The starting design is a 74-residue helical minibinder that lays its second and third helices, and the loop between them, against the strands of small ribosomal subunit protein uS17 from Pseudomonadota.

Target sequence: MPKRILQGRVTSDKNEQTITVLVERRFKHPVLHKIVRSSKKYRAHDALNQFKVGDSVRIIESAPMSKTKRWTVLTDDAVTQAAEA

Starting binder sequence: SEIRRIRRLLRRRIRRLIRIARRSRGEEKKLLAGLALSLMLELNKLENKYKFDDGEADDMMEDVMEEYEREQQQ

Modelled complex:
Amino acid sequence: MPKRILQGRVTSDKNEQTITVLVERRFKHPVLHKIVRSSKKYRAHDALNQFKVGDSVRIIESAPMSKTKRWTVLTDDAVTQAAEA
Amino acid sequence: SEIRRIRRLLRRRIRRLIRIARRSRGEEKKLLAGLALSLMLELNKLENKYKFDDGEADDMMEDVMEEYEREQQQ
């Protein structure tokens, strides 16, 4: 069962280690035969407080560790990679 | 409060339509999925305007549309 990865833009960074990400999804309407778009907000865990409003971000579905946060930001291991170097 | 009530009614209706659509095939599935999708778009407008953060309907809709598209290719 693959975990979903979504991409969106940060719309709120007011809470510690938590961002709100606006994600747009595209659907083919089966009756109208046209592409429709759905915009939806997700709360994601940002452990390092790295993302600010306006940033583009990818989020991955995580285990339900929190009642309100089922998503975690995807980072390119910048901090960990620097430590290893 | 009235917005919360409308939201709850829409969410319930969408979930029910999708669950029925997943047990259906062909034309019935198409019509139920189409109705659910149209209602979901209205729900999303309301939720974005009033800052409700929940993607459950979108996730369920994505799943049923993937099923429908796969069935159409068989």

Nonpolar side chains from both helices cover the target's Phe27, Pro30 and Val36, while acidic ones pair with its Arg4, Arg25 and Lys40. All structures and binding effects described here are computed, and would need experiments to confirm them. Each mutant is compared with the parent, the best design up to that point, and its edits are dropped unless stated otherwise.

The first mutant has tyrosine in place of Leu37, a helix 2 residue that rests against the target's Phe27, His29 and Val36. The substitution is predicted to reduce affinity sharply. No reliable bound arrangement emerges, possibly because the longer, hydroxyl-tipped ring cannot fit the space that leucine fills.

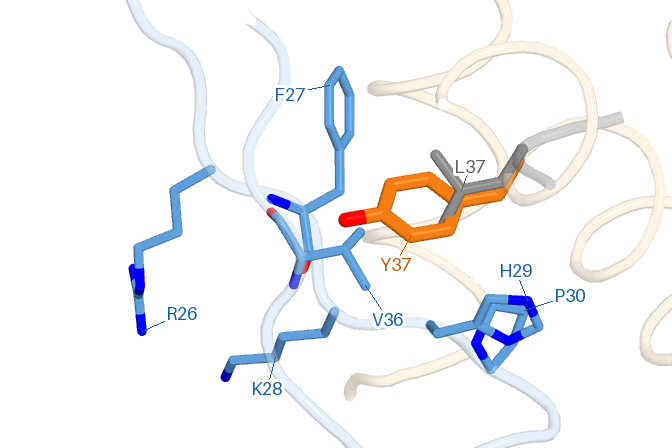
Tyrosine (orange) in place of Leu37 (gray), overlaid on the parent's pose, with target residues including Phe27, His29 and Val36 in blue. Here and below, any dashes link polar atoms that lie close in one sampled model; the text follows the consensus of the predictions, so the two can differ.

Tyrosine in place of loop residue Asp53, which grazes the target's Lys41 and Arg43, is paired with arginine in place of Met61, which meets target Phe27 from helix 3. This variant is expected to bind far worse. Its placement is uncertain; a charge beside Phe27 is a plausible cause, but the edits are not separated.

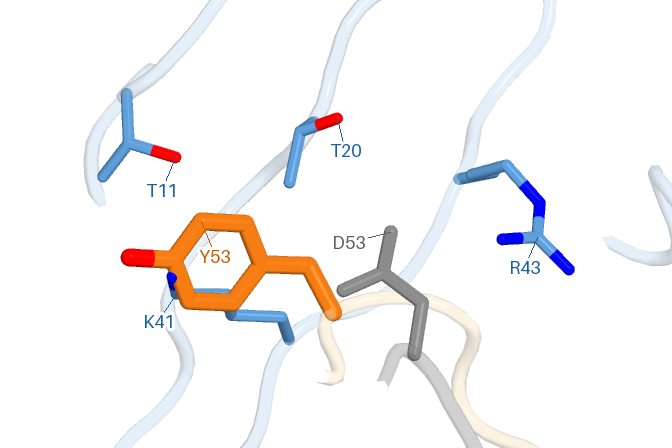
Tyrosine in place of Asp53, overlaid on the parent's pose near target Lys41 and Arg43.

Glutamate in place of Asp59 lengthens a helix 3 side chain that forms salt bridges with the target's Arg4 and Arg25. Predicted affinity is improved, and this mutant becomes the parent. Glu59 gives up Arg25 but keeps the Arg4 bridge, adds packing and a backbone hydrogen bond there, and hydrogen-bonds to target Tyr42. The extra methylene probably lets the same charge reach a better position.

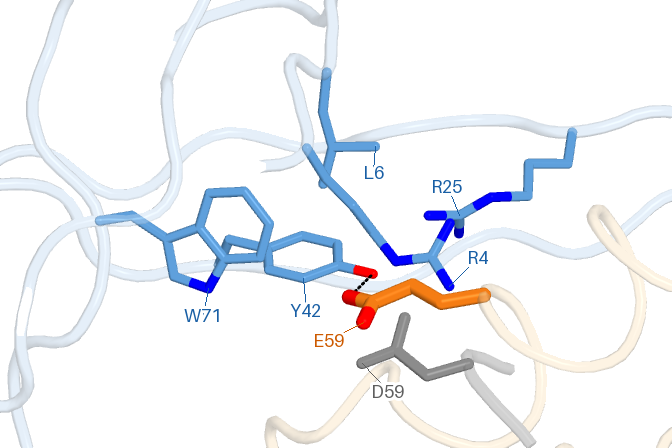
Glutamate in place of Asp59, with target Arg4, Arg25 and Tyr42.

Tryptophan in place of Leu41 and isoleucine in place of Met61 alter side chains that touch the target's Val36 and Phe27, respectively. Modelled binding deteriorates greatly. Both new residues keep those partners, so the contacts do not explain the loss, although side-chain shape may matter.

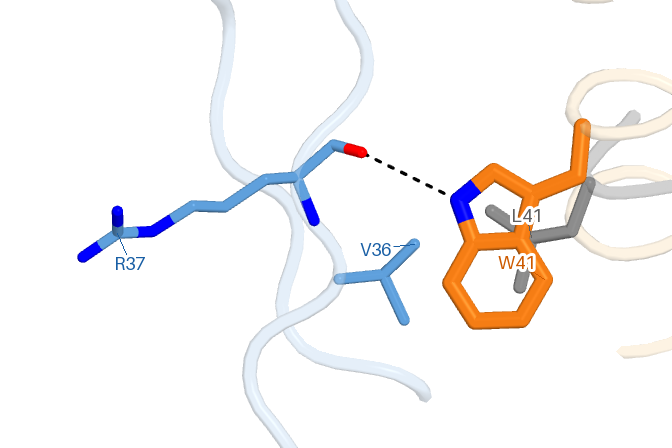
Tryptophan in place of Leu41, with target Val36 and Arg37.

The next mutant has tyrosine in place of Gly34, whose helix 2 backbone hydrogen-bonds to target His29, and tryptophan in place of Glu59, the partner of target Arg4 and Tyr42. What the pair does is weaken predicted binding severely. No dependable complex results. A ring at position 34 may block the helix's close approach, and tryptophan cannot form a salt bridge.

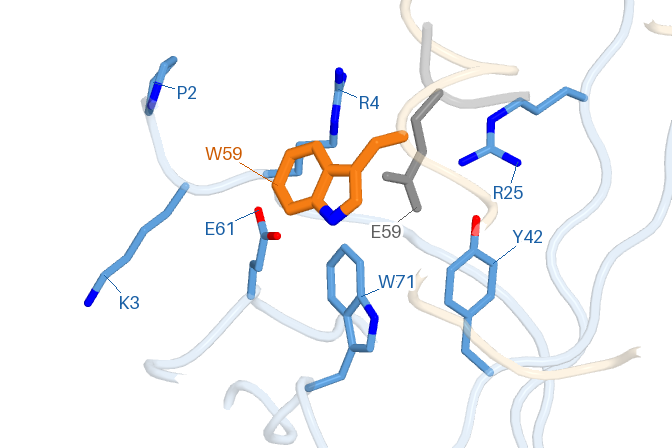
Tryptophan in place of Glu59, overlaid on the parent's pose near target Arg4, Arg25 and Tyr42.

Arginine in place of Lys30, which leans on target Pro30 from helix 2, accompanies phenylalanine in place of Asp53, which in this parent touches target Lys41 and pairs with Arg43. The substitutions enhance computed affinity, and both are carried forward. Arg30 adds a hydrogen bond to the backbone of target Pro30. Phe53 lies across the target's Thr20, Lys41, Tyr42 and Arg43, bonding backbone to backbone with Arg43. Either edit could supply the gain.

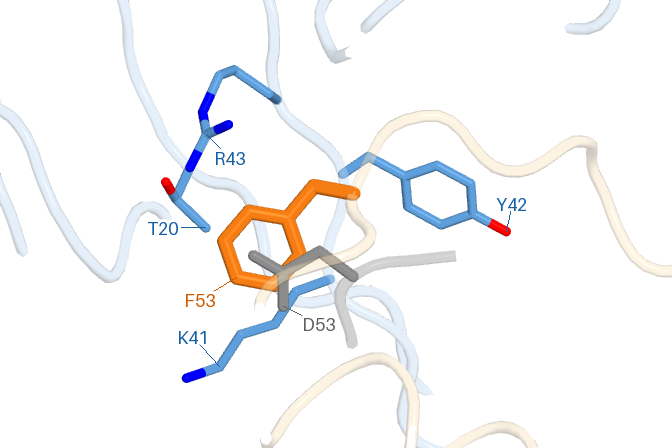
Phenylalanine in place of Asp53, with target Thr20, Lys41, Tyr42 and Arg43.

Arginine goes in place of Ala33, at the edge of target Pro30, and aspartate in place of Glu56, which makes backbone hydrogen bonds with target Lys40 and Tyr42. The variant is predicted to bind much worse. It cannot be placed with confidence. Arginine may crowd the target's loop, or aspartate may unsettle the start of helix 3.

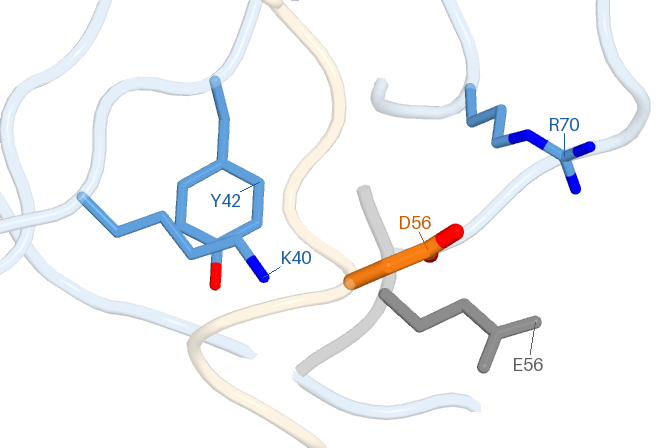
Aspartate in place of Glu56, overlaid on the parent's pose near target Lys40 and Tyr42.

Another mutant has asparagine in place of both Arg30, bonded to the backbone of target Pro30, and Glu56, bonded to target Lys40 and Tyr42. Expected affinity is compromised. Asn30 still touches the proline but lacks the hydrogen bond, and Asn56 only brushes target Glu61. The binder's Gly34 and Ser38 also lose their bonds to target His29, suggesting that the shorter side chains leave it less well seated.

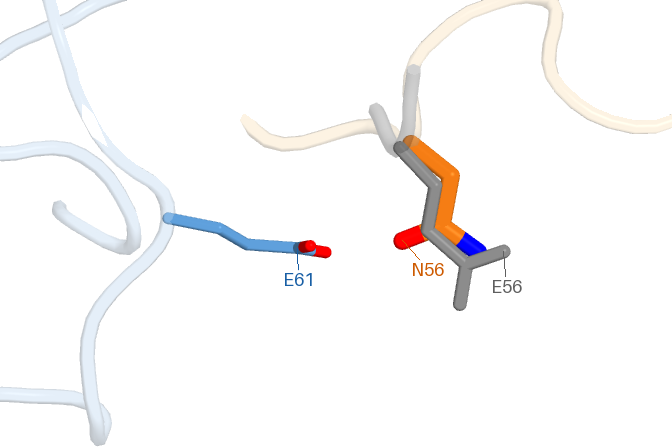
Asparagine in place of Glu56, with target Glu61.

Isoleucine in place of Arg30 changes the same contact with target Pro30, now alongside methionine in place of Gly55, a loop residue with a backbone hydrogen bond to target Trp71. Computed binding deteriorates. Ile30 retains only packing, Met55 meets target Arg70, and the binder shifts, separating its Leu37 from target Val36 and its Met40 from target Phe27. Lost hydrogen bonds or a less flexible loop could be responsible.

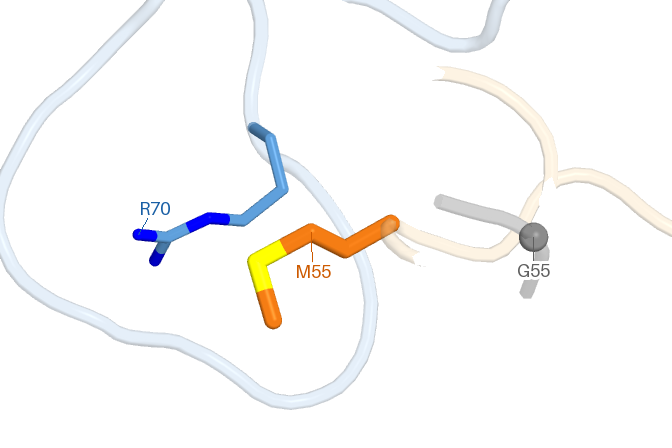
Methionine in place of Gly55 near target Arg70, with the parent overlaid on the new pose.

Aspartate in place of Phe53 removes the ring lying across target Thr20 and Lys41 to Arg43, while phenylalanine in place of Val64 changes a helix 3 position with no consistent target contact. The effect is to boost predicted binding, and this mutant becomes the parent. Asp53 forms a salt bridge with target Arg43 and a backbone hydrogen bond with target Trp71, and the binder's Asn44, Asn48 and Phe52 gain contacts along target Ser39 and Lys40. Phe64 makes no lasting contact either, so any contribution from it is presumably indirect.

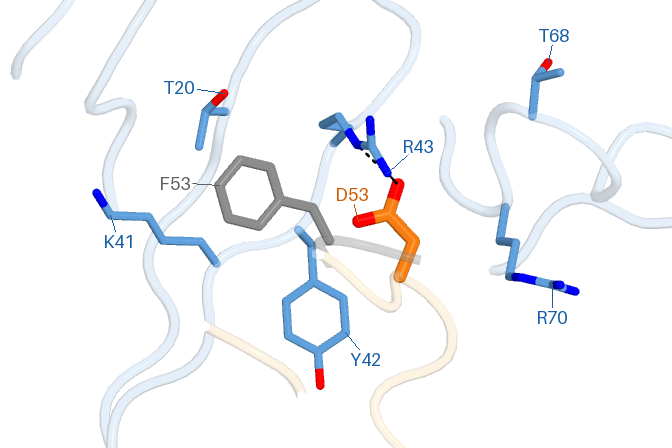
Aspartate in place of Phe53, with target Lys41, Tyr42 and Arg43.

Glutamate in place of Asn44 and glutamine in place of Asn48 lengthen helix 2 residues that between them hydrogen-bond to the target's Ser38 and the backbone of its Ser39 and Lys41. These substitutions greatly reduce modelled affinity. Glu44 keeps its bonds, but Gln48 disengages, the binder shifts, and its loop loses backbone bonds to target Lys40 and Trp71. Short amides seem to match the distance to this strand.

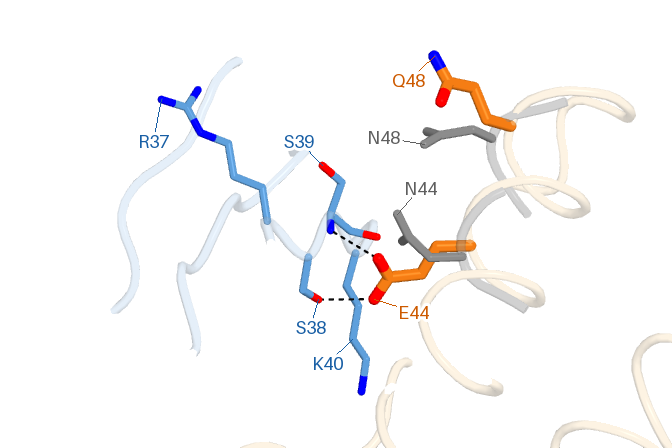
Glutamate in place of Asn44 and glutamine in place of Asn48 near target Ser38, Ser39 and Lys40, with the parent overlaid on the new pose.

Leucine in place of Asn48, which bonds to that same target backbone, comes with glutamate in place of Tyr68, which covers target Pro30 from helix 3. The variant is computed to bind far worse. Leu48 lies against target Lys40 and Lys41, but its side chain cannot hydrogen-bond, and Glu68 finds no stable partner. Either loss may contribute.

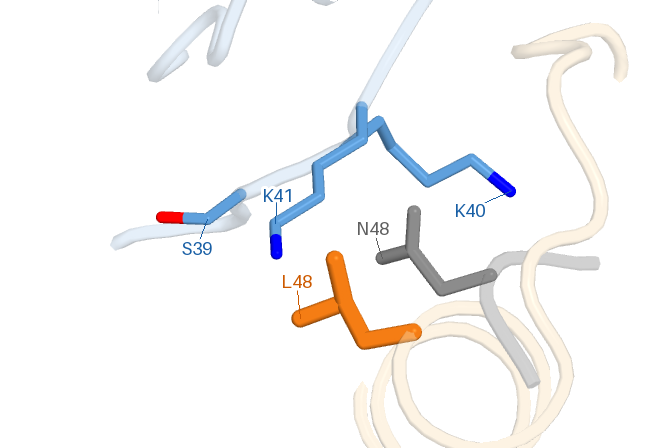
Leucine in place of Asn48, with target Ser39, Lys40 and Lys41.

Lysine in place of Glu47, which lightly touches target Lys40, is combined with aspartate in place of Glu62, the salt-bridge partner of target Arg25. Predicted affinity is severely compromised. With no trustworthy pose, the cause can only be inferred: lysine may be repelled by this basic surface, and aspartate may fall short of the arginine.

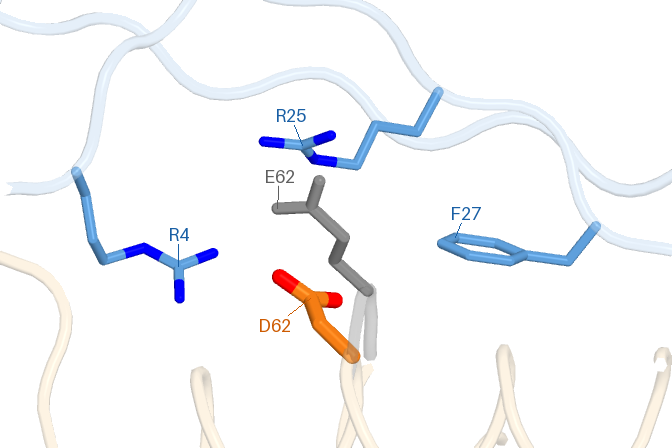
Aspartate in place of Glu62, overlaid on the parent's pose near target Arg4, Arg25 and Phe27.

Tyrosine in place of Glu62 again alters the partner of target Arg25, here with tryptophan in place of Met65, which contacts target Phe27 and Pro30. Binding deteriorates steeply in the prediction. Trp65 keeps those neighbours, and Tyr62 lies against the target's Arg4, Leu6 and Arg25 without a salt bridge. The binder's Asn44 and Asn48 also lose hydrogen bonds, so added bulk appears to be a poor exchange for polar pairing.

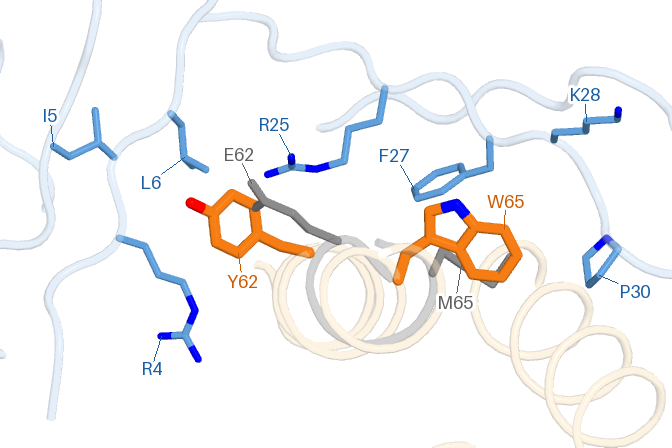
Tyrosine in place of Glu62 and tryptophan in place of Met65, with target Arg4, Arg25, Phe27 and Pro30.

On helix 2, tyrosine goes in place of Leu31, which skims target Val31, and arginine in place of Leu37, which sits against target Phe27 and His29. What these edits do is cut expected binding drastically. No convincing bound arrangement is found. As with tyrosine at position 37, a larger, more polar residue may fit badly there, though the edit at 31 could share the blame.

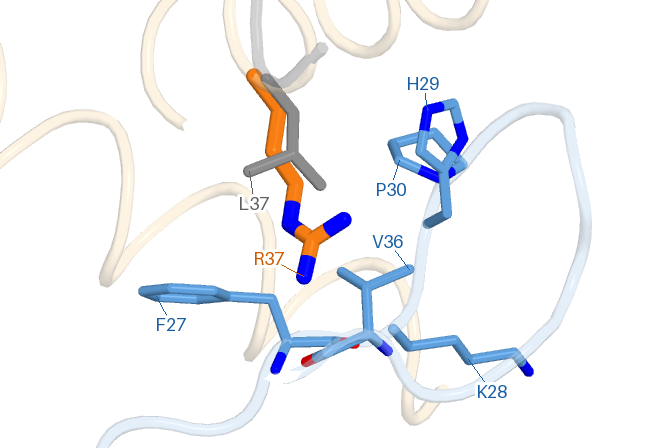
Arginine in place of Leu37, overlaid on the parent's pose near target Phe27, His29 and Val36.

Glutamine in place of Asp58 is paired with tryptophan in place of Met61. The aspartate pairs with target Arg25, touches Lys40 and hydrogen-bonds to Tyr42, while the methionine meets target Phe27 and Ser38. This variant is predicted to bind much worse. Gln58 is left with only glancing contacts, Trp61 stays on Phe27, and helix 2 loses its hydrogen bonds to target His29. Both the missing charge and the larger ring are plausible causes.

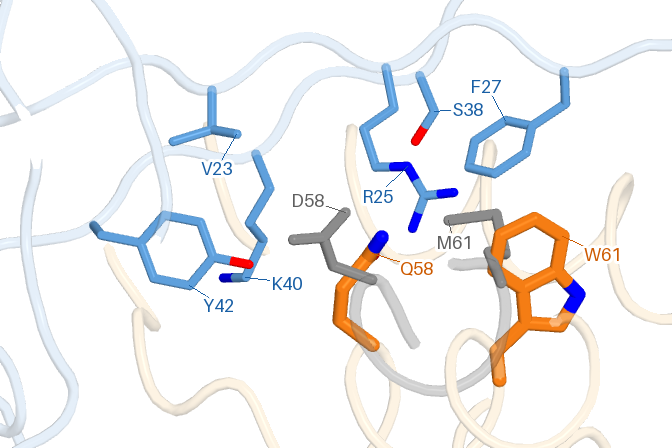
Glutamine in place of Asp58 and tryptophan in place of Met61, with target Arg25, Phe27, Ser38 and Tyr42.

Isoleucine in place of Tyr68 removes a ring that rests on target Pro30. Computed affinity is essentially unaltered, and the parent is retained. Ile68 scarcely reaches the proline, and some helix 2 contacts lapse while binder Leu31 gains one with target Val31. The ring therefore seems dispensable, at least when its replacement is nonpolar.

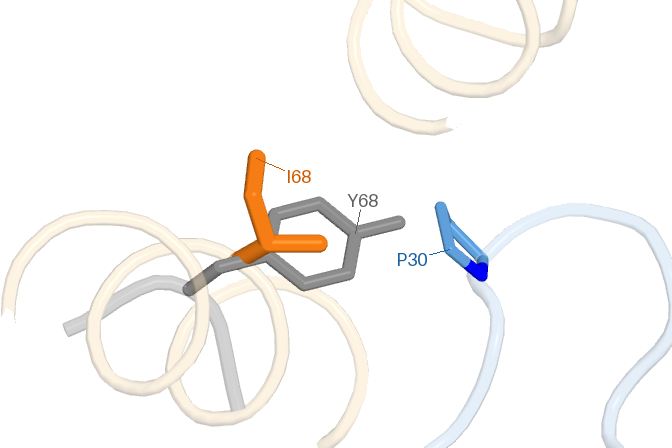
Isoleucine in place of Tyr68, with target Pro30.

In the loop, tyrosine goes in place of Asp53, the partner of target Arg43 and Trp71, and aspartate in place of Gly55, which now just brushes target Lys40 and Tyr42. Modelled binding deteriorates. Tyr53 spreads over target Lys41 to Arg43, and Asp55 bonds to target Tyr42 and pairs with Lys69. These gains apparently fail to offset losses that include the Arg43 salt bridge and hydrogen bonds from the binder's Asn44 and Asp58.

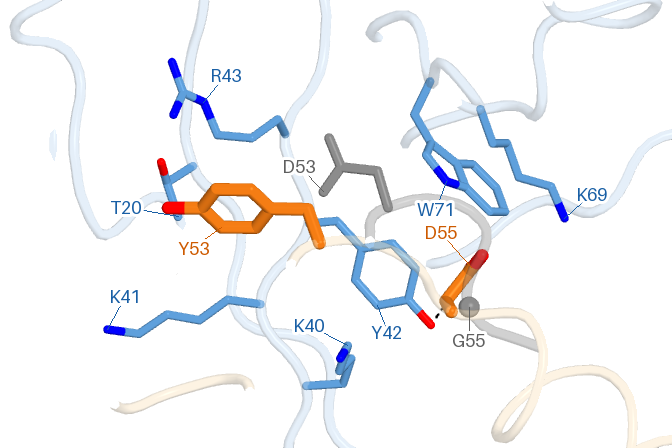
Tyrosine in place of Asp53 and aspartate in place of Gly55, with target Tyr42, Arg43 and Lys69.

The best design overall has arginine in place of Lys30, glutamate in place of Asp59 and phenylalanine in place of Val64, with position 53 back at its starting aspartate. It is predicted to bind far better than the starting design, and its interface is modelled with confidence.

Final binder sequence: SEIRRIRRLLRRRIRRLIRIARRSRGEEKRLLAGLALSLMLELNKLENKYKFDDGEADEMMEDFMEEYEREQQQ

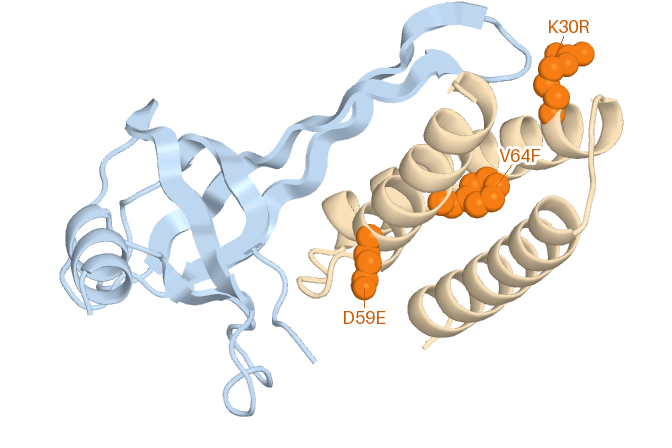
The final complex, with the target pale blue, the binder pale orange and the side chains that differ from the start as orange spheres.

Against this target, the predictions favor moderately sized nonpolar side chains at binder positions 37, 41, 61 and 65, covering the target's Phe27, His29, Pro30 and Val36. Beside them, Gly34 lets helix 2 approach closely and Arg30 reaches the target's backbone. Short amides at 44 and 48 suit the target strand from Ser38 to Lys41. Acids at 53, 58, 59 and 62 complement the target's Arg43, Arg25 and Arg4, with glutamate preferred to aspartate at 59, while position 68 tolerates isoleucine as well as tyrosine.

The predictions disfavor large rings or arginine at the central nonpolar positions, longer or nonpolar replacements for the asparagines, and removal of the helix 3 acids that face the target's arginines. The evidence is most direct at positions 37, 59 and 68, where edits are made singly; the other preferences are inferred from paired edits and modelled contacts.